Substitutions in a nanobody against a pyridoxamine 5'-phosphate oxidase domain protein

The starting design was a 116-residue nanobody modelled against a pyridoxamine 5'-phosphate oxidase N-terminal domain-containing protein from unclassified Eubacteriales. It sat across the target's strands and an acidic stretch, using all three CDR loops and part of its framework. All structures and binding effects described here are model predictions, not experimental findings.

Target sequence: MNIKDAVNIMNSNDTIDVYLGDNKVWIEKINEKNKTVDVRYLDGGKTERVSVSMIMQDDYLVNEICNFIQSNNYGVLATNYDCYPLSSPVIYYANQKNEIYIPSVGGNKFKNLGNNNNVCLLVNTEYEDYNKIKGVQVFGKAEVYDKHSQDFKNVCRNIKDEEIILNDNTKIIKISPIKMIYLNSLGDGERRKYEVERRKYEID

Starting nanobody: EVQLVESGGGLVQAGGSLRLSCAASGSISRIFSTGWYRQAPGKQRVVVASIIGFAIPFYSNSVKGRFTISRDNAKNTVYLQMNSLKPEDTAVYYCWLRKGAGPRYWGQGTQVTVSS

Co-folded model of the target and the binder:
Amino acid sequence: MNIKDAVNIMNSNDTIDVYLGDNKVWIEKINEKNKTVDVRYLDGGKTERVSVSMIMQDDYLVNEICNFIQSNNYGVLATNYDCYPLSSPVIYYANQKNEIYIPSVGGNKFKNLGNNNNVCLLVNTEYEDYNKIKGVQVFGKAEVYDKHSQDFKNVCRNIKDEEIILNDNTKIIKISPIKMIYLNSLGDGERRKYEVERRKYEID
Amino acid sequence: EVQLVESGGGLVQAGGSLRLSCAASGSISRIFSTGWYRQAPGKQRVVVASIIGFAIPFYSNSVKGRFTISRDNAKNTVYLQMNSLKPEDTAVYYCWLRKGAGPRYWGQGTQVTVSS
């Protein structure tokens, strides 16, 4: 969140739950000049000063994850059928419901998907600045569509690069998300992990 | 911002060759897709060749086997090698690239004229 969000939370008549990673915290002080907040952990009373950008409420976190997924186009798809998982570099297209569409022409990932439709898509920033690395893990169920599938034409409308669907051998993997894990790094190398369940990111 | 500058166009006889270059500048750290379109007089802009993400290059049927797209990520430059040119290849050639999931950025175009 930003400083304005933190001020609004402190001034709210309602108790608004906020998190630092998986830990519920209380905002005690806002340091506007430094863009930091002093927080207290509710489970132990420990205090910490952190960047305001690391403090999340559920709605803000969902928005950050959705914006990250929707602004990116490349990731790594993890599939597994047997003792060895497979990681495949992919391009993807997200719709407004955060359903993920991955065009592909082949590879061992389709053997895995024929037997196990549980997948994870990792989307992360480039590692140009280690202290600004962000990522989302999208866990979900995969469905595979090809030119013989009844809904293939409708699924293809989600593919923004027309060149891809001109290939007759292109298959499309649709991922229906179940859970997302957000990794957010500070400029000082500190990182926090946030978990969001399916119900929270299905909001339209 | 991303800025694209095409070069290498001109007049060439049928059967000849040209190499188009497209130099990209600005914030391009997330460029995963790039390509070339062309527009003949009075016609719509159509695909010539593209590299979409990590995929093998795509070529339109009219240029397959004659044209080669490549890119040099260290120089942020995209190339189109055009061999065995035909009068039908006469067009303004536009390079494009896309940053992440955003819209495509387009160059200003370079004229290629193939005389019979």
């Amino acid at each position: 969140m930003n400083i304005k969000d933190a001020v609004n939370i402190m001034n709210s008549n309602d108790t608004i739950d906020v998190y630092l990673g998986d830990n519920k915290v209380w905002i005690e002080k806002i340091n506007e000049k430094n863009k930091t907040v002093d927080v207290r952990y509710l489970d132990g009373g420990k205090t910490e000063r952190v960047s305001v950008s690391m403090i999340m409420q559920d709605d803000y976190l969902v928005n950050e994850i959705c914006n990250f997924i929707q602004s990116n186009n490349y990731g790594v798809l993890a599939t597994n059928y047997d003792c060895y998982p497979l990681s495949s570099p992919v391009i993807y297209y997200a719709n407004q419901k955060n359903e993920i569409y991955i065009p592909s022409v082949g590879g061992n990932k389709f053997k895995n998907l024929g037997n196990n439709n549980n997948v994870c898509l990792l989307v992360n920033t480039e590692y140009e600045d280690y202290n600004k690395i962000k990522g989302v893990q999208v866990f979900g169920k995969a469905e595979v569509y090809d030119k013989h599938s009844q809904d293939f034409k409708n699924v293809c409308r989600n593919i923004k690069d027309e060149e891809i669907i001109l290939n007759d051998n292109t298959k499309i993997i649709k991922i229906s998300p179940i859970k997302m894990i957000y990794l957010n790094s500070l400029g000082d190398g500190e990182r926090r992990k946030y978990e969001v369940e399916r119900r929270k990111y299905e909001i339209d | 911002e991303v800025q694209l500058v095409e070069s290498g166009g001109g007049l060439v006889q049928a059967g000849g060759s040209l190499r188009l270059s497209c130099a990209a500048s600005g914030s391009i750290s997330r460029i995963f897709s790039t390509g070339w379109y062309r527009q003949a007089p009075g016609k719509q802009r159509v695909v010539v060749a593209s590299i979409i993400g990590f995929a093998i290059p795509f070529y339109s049927n009219s240029v397959k086997g004659r044209f080669t797209i490549s890119r040099d990520n260290a120089k942020n430059t995209v190339y189109l090698q055009m061999n065995s040119l035909k009068p039908e290849d006469t067009a303004v050639y536009y390079c494009w690239l896309r940053k992440g999931a955003g819209p495509r950025y387009w160059g200003q175009g370079t004229q290629v004229t193939v005389s019979s």

With each chain numbered sequentially, the binder's F32, S33 and F54 gathered around target Y74, on a strand. Binder R98 and R104 formed salt bridges in the acidic stretch of target D161, E162 and E163, where binder Y37 and S50 added hydrogen bonds. Binder I52 and F58 reached the hydrophobic I164 and L166 on the target's helix. Each mutant was made from, and compared with, the best design so far, called the template.

The first mutant, F32H, replaced the CDR1 phenylalanine resting on target Y74. Predicted affinity fell sharply. The model could not place the nanobody reliably, perhaps because the smaller, more polar histidine was a poor partner for the tyrosine ring.

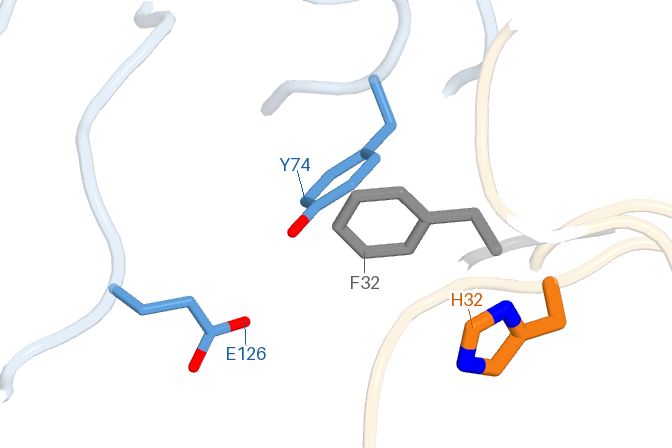
F32H is shown with the old side chain in gray, the new one in orange, and target Y74 and E126 in blue. In every panel, a dashed line is a polar contact in that particular model; a bond that most other predictions lack is treated as absent in the text.

I52L+A101P+R104K changed an isoleucine lying against target D161 and I164, an alanine against S71 and N72, and an arginine paired with D161 and E163. The calculation strongly disfavored it. No dependable pose emerged; proline may have constrained CDR3, or lysine may have paired less well with the acids.

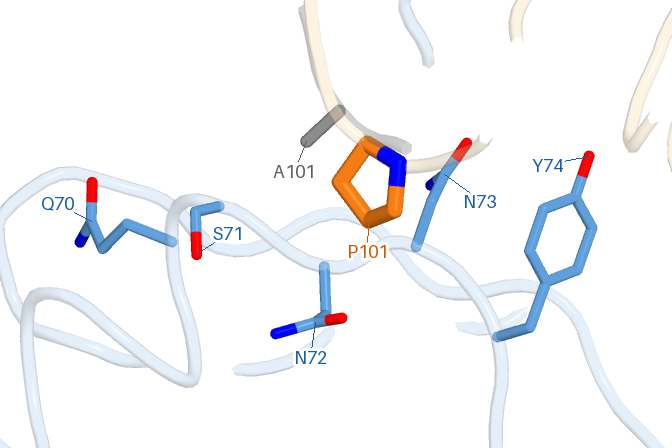
A101P is overlaid on the template's pose beside target Q70 through Y74.

In S50G+W96Y+R98D, the original serine had hydrogen-bonded to target E163, the tryptophan had grazed it, and the arginine had engaged target N73 and D161. This mutant scored below the template. Its placement was uncertain, but an aspartate facing an acidic surface was a plausible source of repulsion.

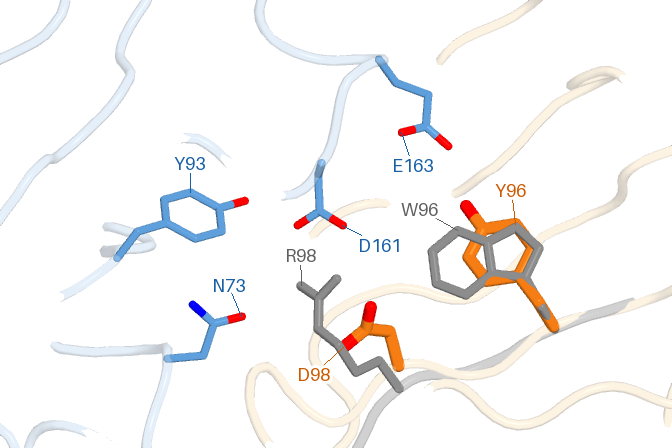
R98D and W96Y are overlaid on the template's pose near target N73, Y93, D161 and E163.

F58N+A101N+R104G altered the ring on target E163 and L166, the alanine beside S71 and N72, and the arginine bridging D161 and E163. It came out far behind in the prediction, without a trustworthy pose. Losing a hydrophobic ring and a positive charge together could explain this.

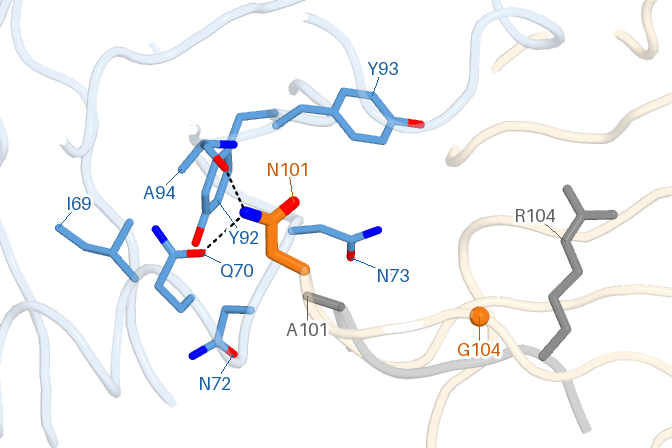
A101N and R104G appear with target residues including N72, N73, Y92 and Y93.

G53E added a side chain to a CDR2 glycine that only brushed target Y74 and I91. By the model, the mutant was much less likely to bind. No clear arrangement was found, and there may have been too little room for a charged side chain against these strands.

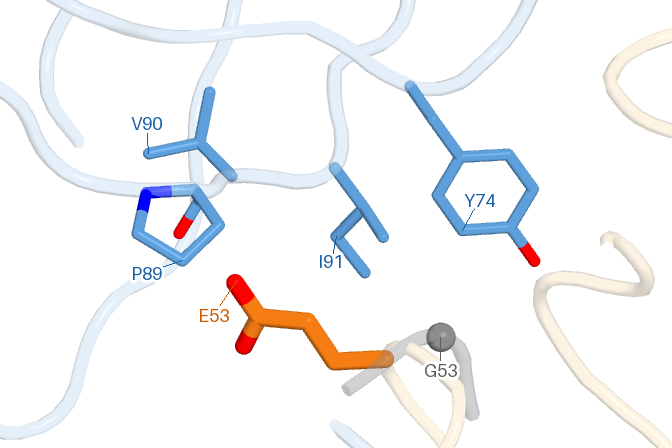
G53E is laid onto the template's pose beside target Y74, P89, V90 and I91.

S33P+R98W+G100W replaced a serine hydrogen-bonded to target Y74, the arginine at N73 and D161, and a glycine skimming S71 and N73. Predicted affinity dropped steeply, and the binding mode was unresolved. Lost polar bonds and crowding by two tryptophans were both possible causes.

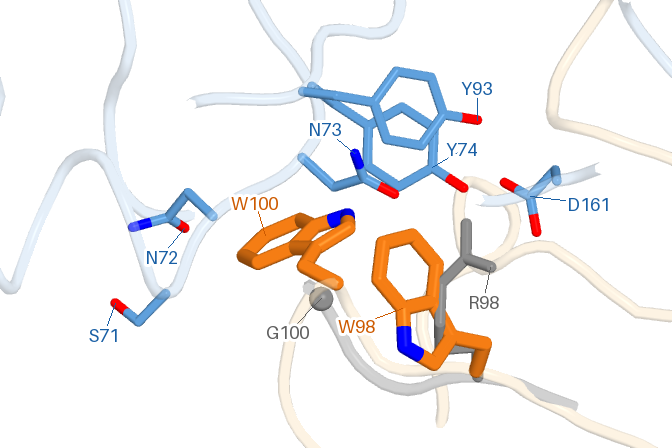
R98W and G100W are overlaid on the template's pose near target S71, N73, Y74 and D161.

In R30H+F58R+W96Y, binder R30 and W96 had only light contact with target E126 and E163, respectively, while F58 lay on target E163 and L166. The mutant scored far below the template. With no reliable complex to inspect, the contacts could not explain the loss.

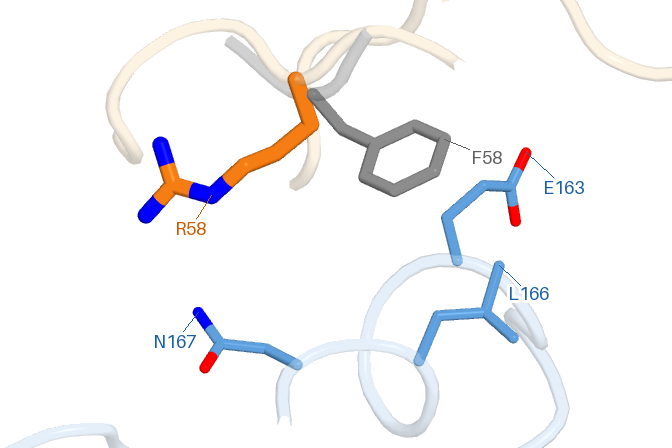
F58R is laid onto the template's pose beside target E163, L166 and N167.

F32I+I52L+R98Y changed the ring on target Y74, the isoleucine against D161 and I164, and the arginine at N73 and D161. It was heavily disfavored by the calculation and could not be placed with confidence. Tyrosine cannot replace arginine's salt bridge, although losing the ring at binder position 32 may also have mattered.

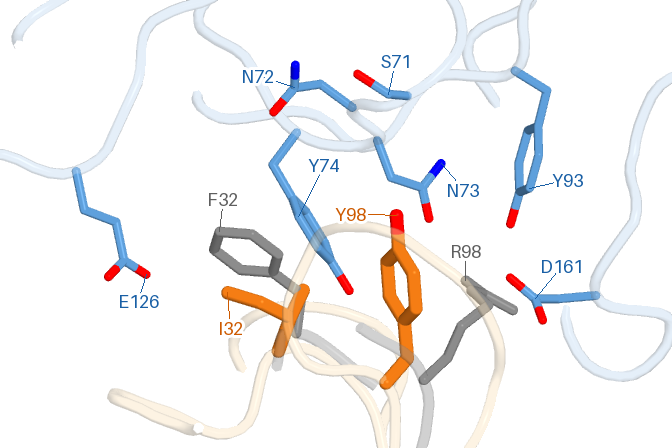
R98Y and F32I are overlaid on the template's pose near target N73, Y74, Y93 and D161.

R104K, made alone, kept the charge of the CDR3 residue paired with target D161 and E163. Predicted affinity fell, and the pose became uncertain. Charge alone was apparently insufficient: arginine's broad guanidinium group can span two carboxylates more readily than lysine's amine.

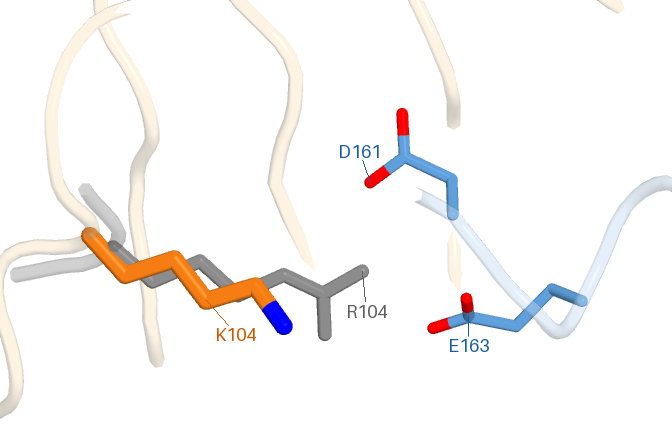
R104K is laid onto the template's pose beside target D161 and E163.

R30N+F54L+F58N replaced the arginine near target E126 and two CDR2 rings, one on target Y74 and P89, the other on E163 and L166. The model rated it far less likely to bind. It gave no settled pose, possibly because hydrophobic packing was reduced on the strands and helix at once.

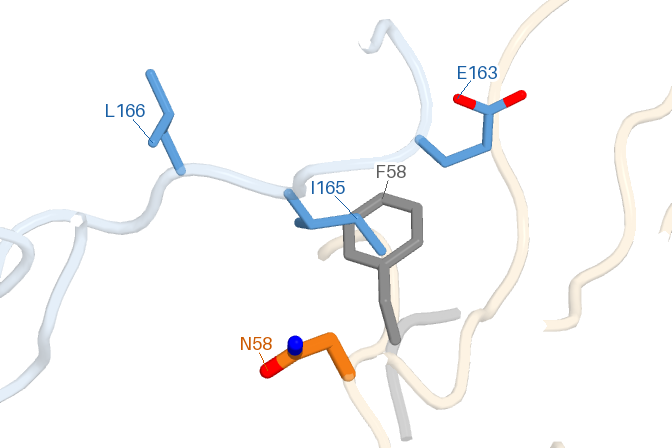
F58N appears with target E163, I165 and L166.

G100N changed the CDR3 glycine lying lightly against target S71 and N73. It came out ahead in the prediction and became the template. The asparagine still only grazed those residues, but binder R30 gained a salt bridge to target E126, and binder F32 gained packing on target N73 and Y93. Binder F58 lost its packing on target E163, and binder R98 its hydrogen bond to target N73. The benefit was probably indirect, perhaps through a change in loop shape.

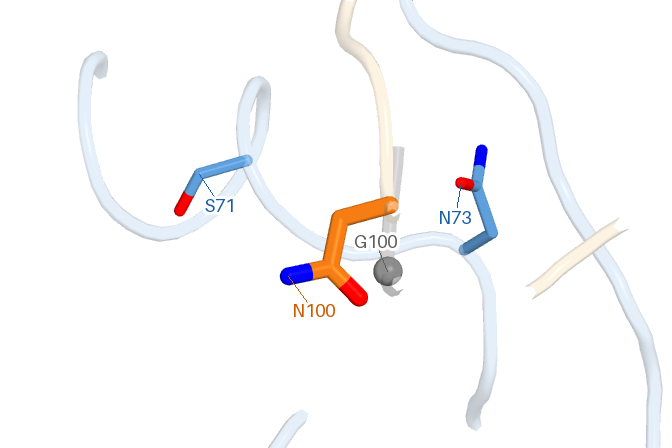
G100N appears beside target S71 and N73.

I52L+A101I+R104K was made on this template, where the isoleucine touched target D161, E163 and I164, the alanine met S71 and made a backbone hydrogen bond to N73, and the arginine still bridged D161 and E163. Predicted affinity fell a long way, with no convincing pose. R104K was a likely contributor, having been disfavored alone.

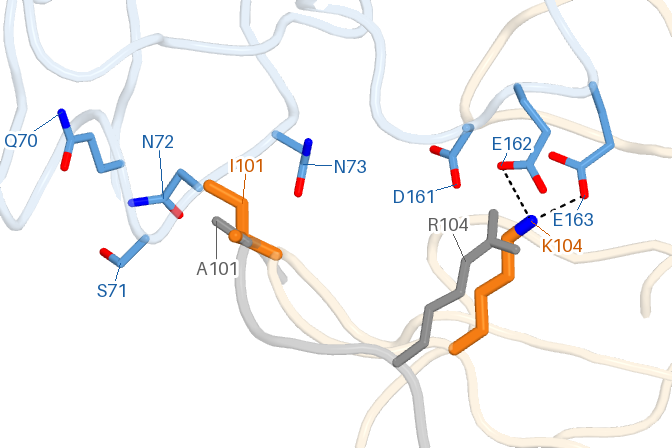
A101I and R104K appear with target Q70 through N73 and D161 through E163.

I52L+F58G+A101I repeated two of those substitutions and removed the ring resting on target L166. The calculation favored it, and all three were carried forward with G100N. The pose shifted: binder L52 packed on target I91, P103, E163 and I164, while binder I101 kept the backbone bond to target N73 and packed on N73 and Y93. Binder G58 hardly met target L166 and N167. Binder R30 and F32 gained backbone hydrogen bonds to target Y74, with R30 replacing F32 in packing on it, while binder S33 and Y37 lost hydrogen bonds to target D161 and E163, respectively.

I52L and A101I were therefore acceptable alongside R104 and G58. Removing the ring may have let the nanobody settle so that its aliphatic side chains reached the strands, but no single substitution could be credited.

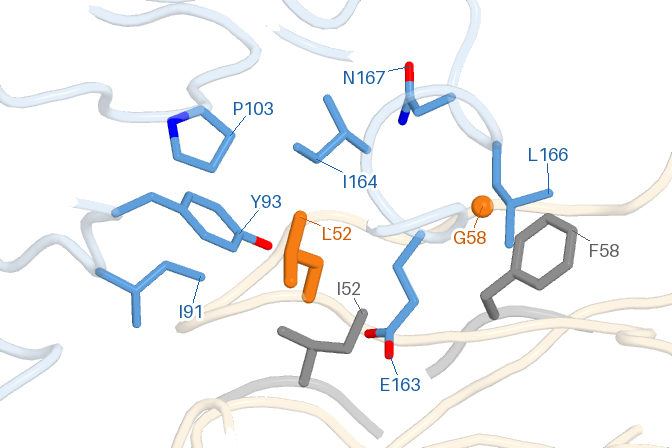
I52L and F58G appear with target residues including I91, P103, E163, I164 and L166.

R30I+G58L+Y59F changed the arginine now on target Y74, the glycine near L166 and N167, and a tyrosine sharing a backbone-to-backbone hydrogen bond with L166. It scored far below the new template and had no reliable placement. Bulk at binder position 58 may have obstructed the shifted pose, or isoleucine may have fitted poorly against target Y74.

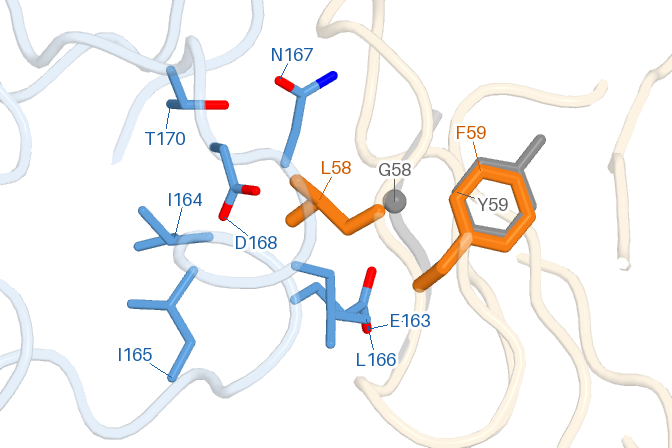
G58L and Y59F are overlaid on the template's pose near target E163 through D168.

In F32P+R98K+N100E, the phenylalanine had packed on target N73, I91 and Y93 and bonded through its backbone to Y74. The arginine had bridged target D161 and E163, and the asparagine had brushed N73 and Y74. The prediction put this mutant far behind. Binder P32 made no consistent contact, K98 paired only with target D161, and binder R30 lost its bond to target Y74. Binder E100 gained packing and a backbone hydrogen bond at target N73, but these and other gains apparently could not offset the missing ring and salt bridge.

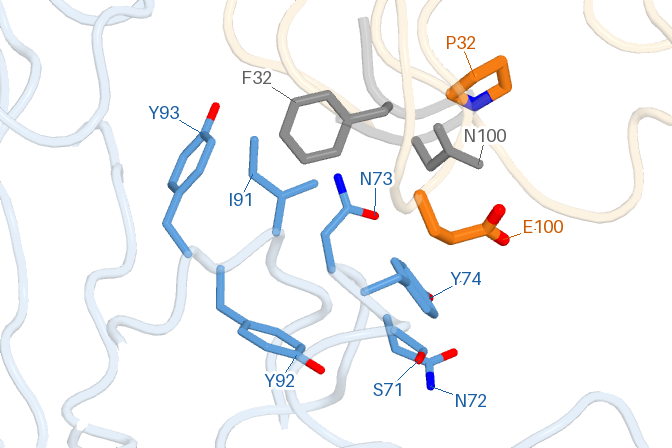
F32P and N100E appear with target residues including N73, Y74, I91 and Y93.

I56L moved a methyl branch in the CDR2 residue nestled against target P103, S104, V105 and N167. Predicted affinity fell sharply. Leucine retained only V105, and binder R30 lost its hold on target Y74, although binder Y37 and S50 gained contacts with target E163. The site seemed to depend on isoleucine's shape as well as its hydrophobicity.

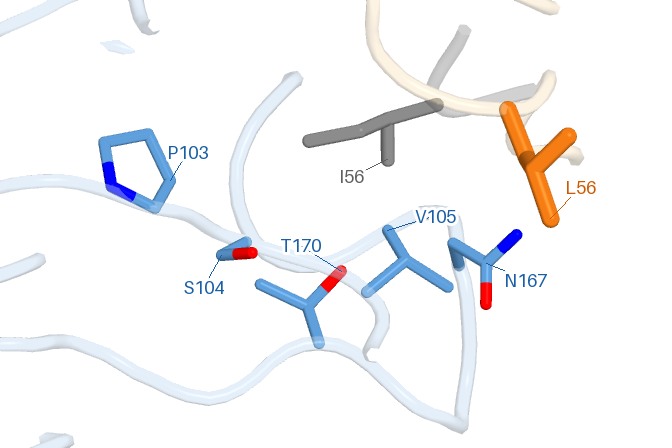
I56L appears with target P103, S104, V105, N167 and T170.

The best design overall was I52L+F58G+G100N+A101I. It came out far ahead of the start in the prediction, with a moderately confident interface.

Final nanobody: EVQLVESGGGLVQAGGSLRLSCAASGSISRIFSTGWYRQAPGKQRVVVASILGFAIPGYSNSVKGRFTISRDNAKNTVYLQMNSLKPEDTAVYYCWLRKNIGPRYWGQGTQVTVSS

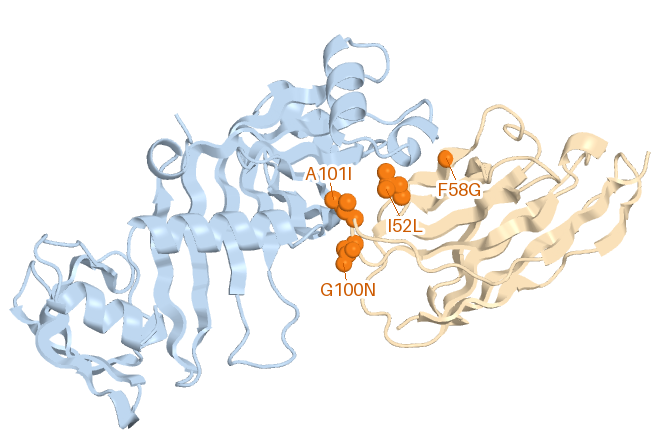
The final complex shows the target in pale blue, the binder in pale orange, and side chains differing from the start as orange spheres.

Against this target, the predictions favored arginines at binder positions 98 and 104, facing the acidic patch of target D161 and E163, supported by hydrogen bonds from binder S33 and Y37 to target E163 and E162. They also favored hydrophobic cover for the strands: binder F32 on target I91 and Y93, F54 on P89 and V90, L52 on I91 and P103, I56 on P103 through V105, and I101 on Y93. Backbone hydrogen bonds to target N73, Y74, L166 and N167 completed the fit, with asparagine at binder position 100 and, in the shifted pose, glycine at 58.

The clearest things to avoid, each disfavored alone, were histidine at binder position 32, glutamate at 53, leucine at 56 and lysine at 104. New prolines and replacements of R98 also fared poorly, though only tested in combinations. Even conservative exchanges lowered predicted affinity, suggesting that this surface needed a matching side-chain shape as much as matching charge or hydrophobicity.